Client: A lysine stands out at this site, lying beside an exposed strand on my target, 3-dehydroquinate dehydratase from Acholeplasmataceae.

The target is: MKLMVLNGPNLNFLGIREKEIYGNKTYQDLENYLKDYASKNNFELLIKQTNYEGELIDYMQKGYLEKYDGIILNPGALTHYSYSLYDAILAVKPLKVIEVHLTDPTKREDFRKKSVIKDVCFKSIAGLGFESYKKAIDCFL

My starting minibinder is: GKDYVANAEIYFNFSKKEAKRFIEIAEKEKGLEVEQEGNIVFVYPSSEKTYKSEEEGFDEWFNEVMKIAKKVDEEFANQ

How do they meet?

Consultant: That lysine is the target's Lys118, which the binder's sheet contacts. The binder's first strand pairs with target Ser124 and Ala126, while its second helix covers Ile125, Leu128 and Lys135. All structures and binding outcomes here come from computation, not measurement.

Client: Does the binder gain or lose predicted affinity with Tyr11Arg/Glu27Lys/Phe58His?

Consultant: It gains a great deal of predicted affinity and becomes the working design. Binder position 11 trades a hydrogen bond to target Glu99 for a salt bridge, keeping its backbone pairing with Ser124. His58 rests on target Leu128 as the phenylalanine does, and position 27 makes no lasting contact. This round alone cannot apportion the credit.

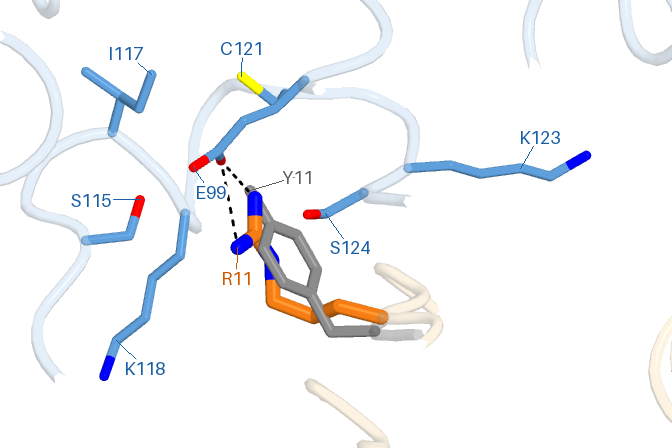
Tyr11Arg near target Glu99, Lys118 and Ser124, with the old side chain gray, the new one orange and target residues blue. These views use one predicted model apiece and draw its polar contacts as dashes; the text goes by what most predictions agree on, which may be fewer bonds.

Client: Suppose I revert just one, with Arg11Tyr. What happens?

Consultant: Probably little change, so Arg11 stays. Tyrosine hydrogen-bonds to target Glu99 again and packs more broadly, reaching Lys123. Since either residue serves, the earlier gain presumably owes more to His58 or Lys27.

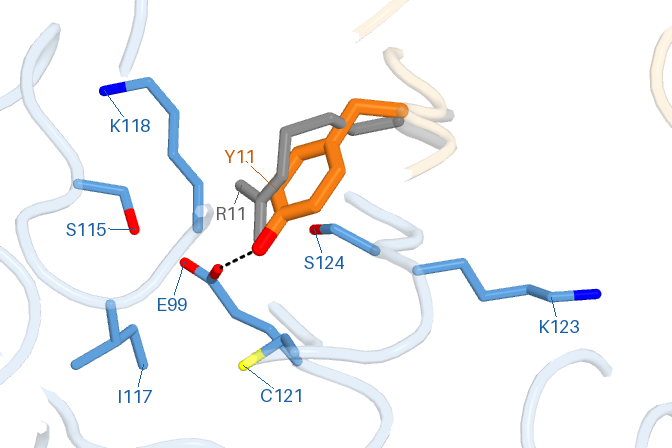
Arg11Tyr near target Glu99, Lys118, Lys123 and Ser124.

Client: Would Asp59Pro loosen the modelled grip?

Consultant: Yes, the predicted grip loosens sharply, and no reliable bound structure emerges. Binder Asp59 forms a salt bridge with target Lys135. Proline removes that charge and lacks the backbone NH a helix needs, so it may also distort the second helix.

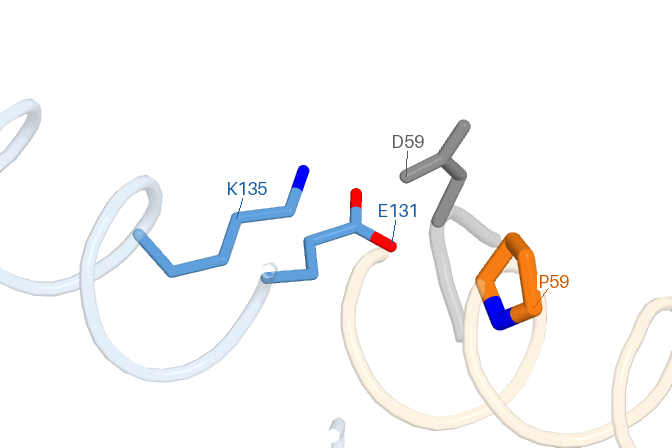
Asp59Pro near target Glu131 and Lys135.

Client: Should I expect a boost from Arg11Tyr/Glu74Ala/Ala77Glu?

Consultant: No, expect essentially no change, and the working design stands. Tyrosine again replaces the salt bridge to target Glu99 with a hydrogen bond and packing. Binder positions 74 and 77 have no steady contact with the target before or after.

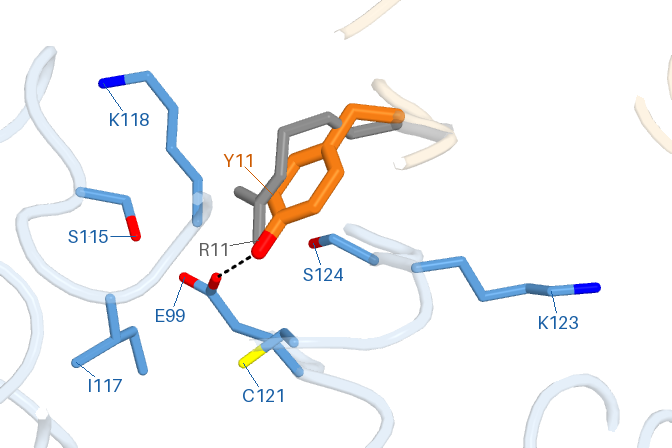
Arg11Tyr near target Glu99, Lys118, Cys121 and Ser124.

Client: Is weaker binding predicted for Phe12Ile/Ile40Leu?

Consultant: No, better binding is predicted, and both are carried forward. Ile12 keeps the packing on target Lys123, while Leu40 stays on Lys118 but leaves Asp119. Binder Asn13 exchanges hydrogen bonds to the backbone of target Lys118 and Cys121 for a backbone pairing with Phe122. Isoleucine favors strands and may help extend the shared sheet, though neither substitution is tested alone.

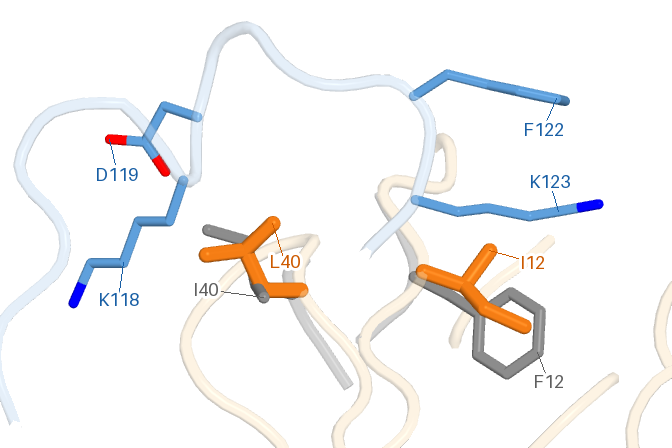
Phe12Ile/Ile40Leu near target Lys118, Asp119, Phe122 and Lys123.

Client: Tell me whether Asn7Gln/Arg11Asn/Ile12Val gains or loses computed affinity.

Consultant: It loses heavily in the prediction, so it is dropped. Asn11 hydrogen-bonds to target Ser124 but no longer reaches Glu99, the smaller Val12 only grazes Lys123, and position 7 shifts from Asp104 to Lys107. The pairing of binder Asn13 with target Phe122 also goes. Shorter side chains along this strand plausibly leave it poorly supported.

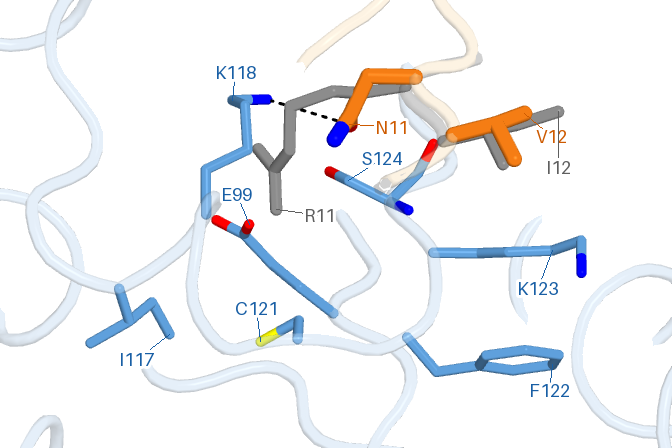
Arg11Asn/Ile12Val near target Glu99, Lys123 and Ser124.

Client: What would Leu40Thr/Asp59Glu do to binding?

Consultant: It is expected to weaken it greatly. Glu59 keeps the salt bridge to target Lys135 and still sits near the like-charged Glu131. Thr40, however, gives up leucine's packing on Lys118, and binder Ile12 and Asn13 lose their hold on target Lys123 and Phe122. That makes threonine the likelier culprit, without proving it.

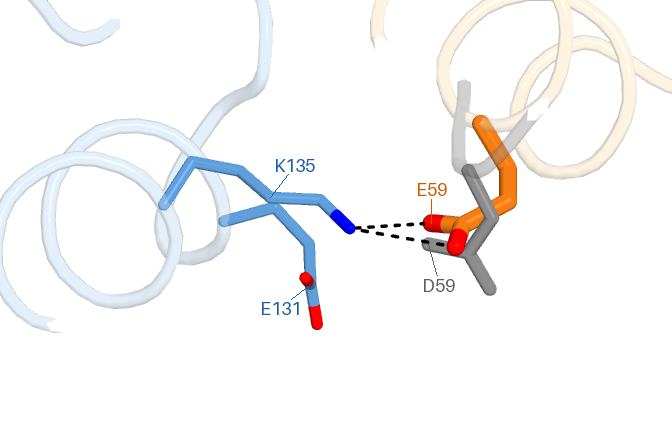
Asp59Glu near target Glu131 and Lys135.

Client: If I made Glu37Asp/Asp59Gly/Phe62Gly, would it be expected to lose grip?

Consultant: Yes, the modelled grip loosens. The shorter Asp37 loses the salt bridge to target Lys118, Gly59 loses the one to Lys135, and Gly62 removes the ring lying on Ile125, Lys135 and Cys139. Glycines also tend to destabilize helices. New contacts elsewhere apparently do not compensate.

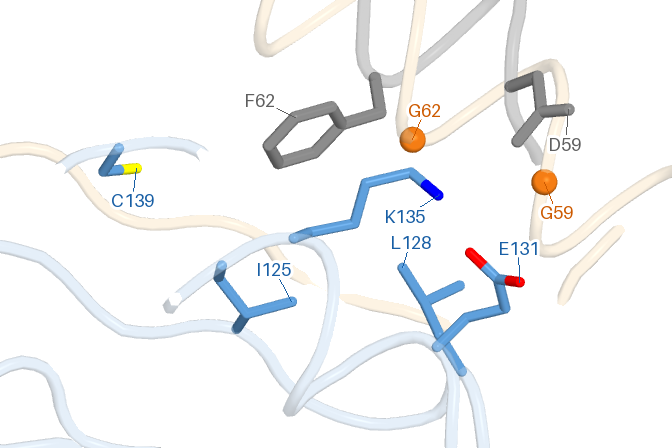
Asp59Gly/Phe62Gly near target Ile125, Glu131, Lys135 and Cys139.

Client: Should I expect Ala6Leu to boost binding?

Consultant: Yes, a boost is likely, and Leu6 joins the working design. Alanine in this binder loop makes no steady contact, whereas leucine just brushes target Leu128. Binder Ile10 also settles on target Ile125, and His58 hydrogen-bonds to Glu131. With so light a direct contact, some of the benefit may come from seating the neighbors better.

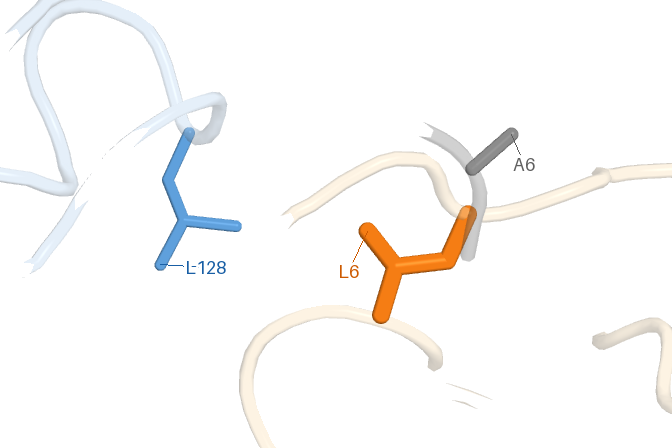
Ala6Leu near target Leu128.

Client: Is Leu40Lys/Phe42Trp/Phe62Ala predicted to bind less well than that?

Consultant: Yes, much weaker binding is predicted. Lys40 gains a salt bridge to target Asp119 but abandons Lys118, and position 42 leaves Arg112 to skim Lys118. Ala62 still touches Lys135 but cannot cover Ile125 or Cys139. Binder Glu37 loses its salt bridge too. I infer that the new charge pair is a poor trade for these losses.

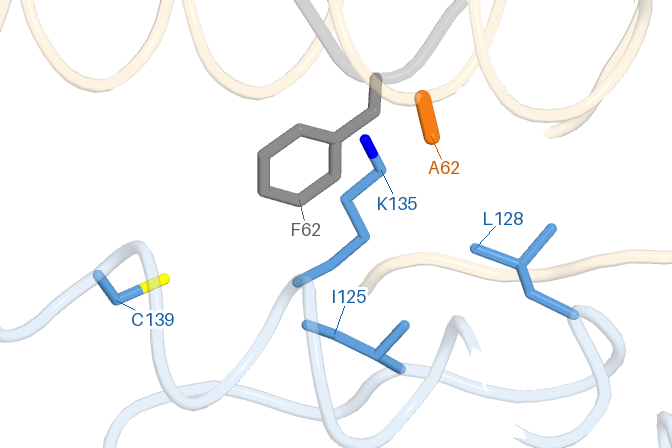
Phe62Ala near target Ile125, Lys135 and Cys139.

Client: Is modelled affinity gained or lost with Ala8Arg/Glu9Asp/Glu37Arg?

Consultant: Predicted affinity falls steeply, leaving no trustworthy pose to inspect. In the working design, Ala8 fits against target Gly127 and Leu128, while Glu9 and Glu37 form salt bridges with Arg112 and Lys118. Crowding at position 8, shorter reach at 9 and reversed charge at 37 could each contribute.

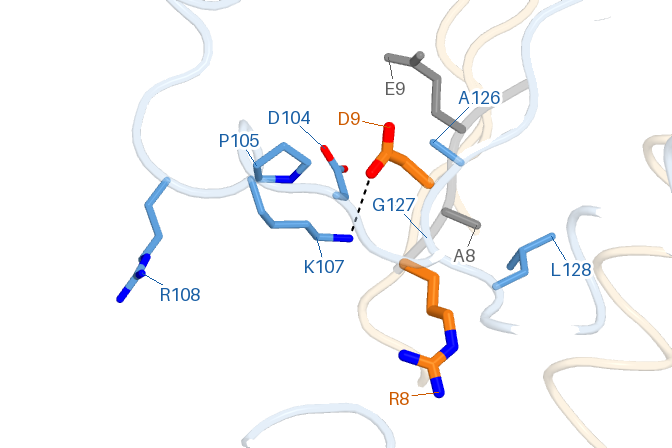
Ala8Arg/Glu9Asp near target Asp104, Pro105, Ala126, Gly127 and Leu128.

Client: Suppose Asn7Lys goes in. What then?

Consultant: Probably little change, so Asn7 remains. Both side chains rest against target Asp104, and lysine forms no salt bridge there. Placing an opposite charge nearby does not guarantee a useful pair.

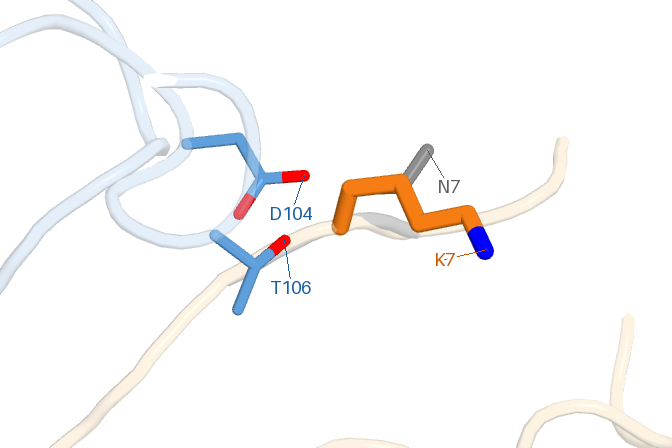
Asn7Lys near target Asp104 and Thr106.

Client: Would the predicted grip loosen with Ala8Leu/Ile10Val/Leu40Met?

Consultant: Yes, severely by prediction, and the model finds no convincing placement. The substitutions alter the residues packed on target Gly127 and Leu128, on Ile125, and on Lys118, respectively. Both rounds that enlarge binder Ala8 end this way, which suggests little room there, although each includes other changes.

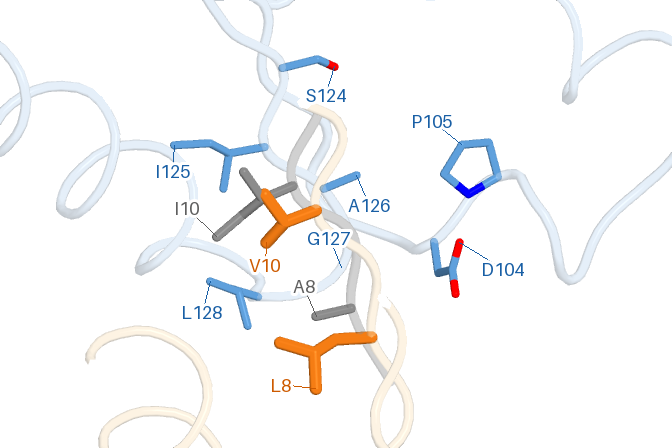
Ala8Leu/Ile10Val near target Ile125, Gly127 and Leu128.

Client: Can I expect a boost from Leu6Lys/Glu35Phe/Glu37Arg?

Consultant: No, expect a decline. Phe35 forfeits a salt bridge with target Arg112, and Arg37 puts a positive charge beside Lys118 in place of an attraction. Lys6 slips from Leu128 toward Gly127. These basic target residues seem to prefer acidic partners.

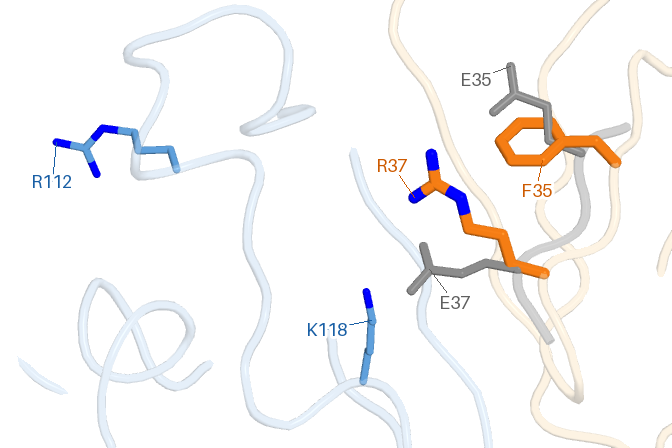
Glu35Phe/Glu37Arg near target Arg112 and Lys118.

Client: Would Asn7Leu/Arg11Ala/His58Asn be expected to bind less well than the working design?

Consultant: Yes, weaker binding is expected. Ala11 keeps the backbone pairing with target Ser124 but cannot reach Glu99, and Leu7 moves from Asp104 to Lys107. Asn58 preserves histidine's contacts with Leu128 and Glu131. Losing Glu99 is a plausible cause, since arginine and tyrosine both engage it, whereas the less favored asparagine and alanine variants do not.

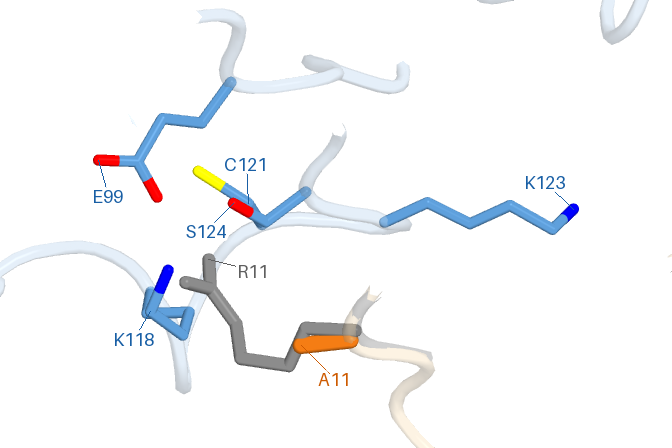
Arg11Ala near target Glu99, Lys118 and Ser124.

Client: Tell me whether Lys16Glu/Glu55Gln/Trp61Tyr gains or loses computed affinity.

Consultant: It gains predicted affinity, and all three are kept. Glu55 makes no steady contact, but neutral Gln55 hydrogen-bonds to target Glu131, as binder His58 gives up that bond. Tyr61 touches Leu128 more lightly than tryptophan, and position 16 stays clear of the target. Binder Phe62 now also packs on target Asp138, and Met66 on Lys123. Removing a negative charge near Glu131 may help, but its effect is not isolated.

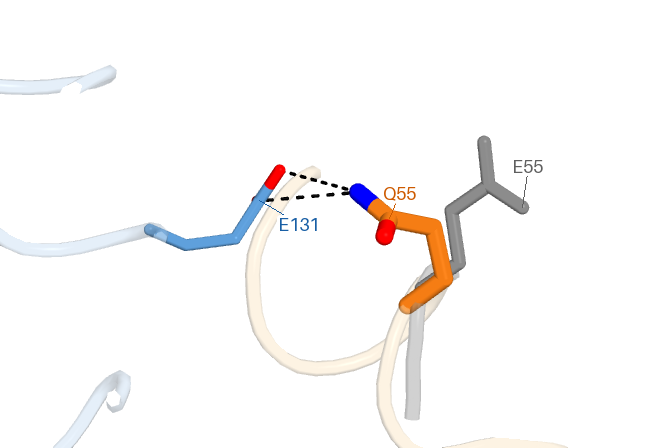
Glu55Gln near target Glu131.

Client: Which design comes out best overall?

Consultant: This one, which is predicted to bind far better than the start, with a confidently modelled interface.

Its sequence is: GKDYVLNAEIRINFSEKEAKRFIEIAKKEKGLEVEQEGNLVFVYPSSEKTYKSEQEGHDEYFNEVMKIAKKVDEEFANQ

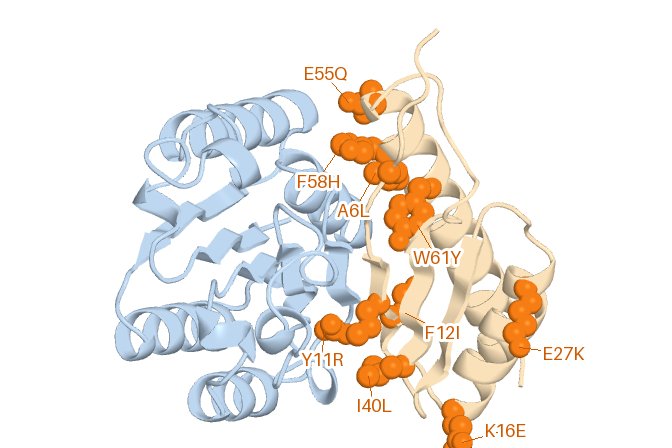
The final complex, with the target pale blue, the binder pale orange and side chains that differ from the start as orange spheres.

Client: So what does this target want from a binder?

Consultant: The predictions favor a binder strand whose positions 9, 11 and 13 pair with the backbone of target Ala126, Ser124 and Phe122. Position 11 suits a long side chain that reaches Glu99, either arginine or tyrosine, while isoleucines at 10 and 12 cover Ile125 and Lys123. Target Lys118 is best met by glutamate at 37 and leucine at 40, and Leu128 by leucine at 6, with position 8 kept small.

On the helix, they favor a large hydrophobic ring at 62, aspartate at 59 facing Lys135, and neutral polar residues at 55 and 58 near Glu131. They argue against proline or glycine in that stretch, positive charge at 37, bulk at 8, and trimming the side chains at 11 or 62, though most of these lessons come from combined substitutions.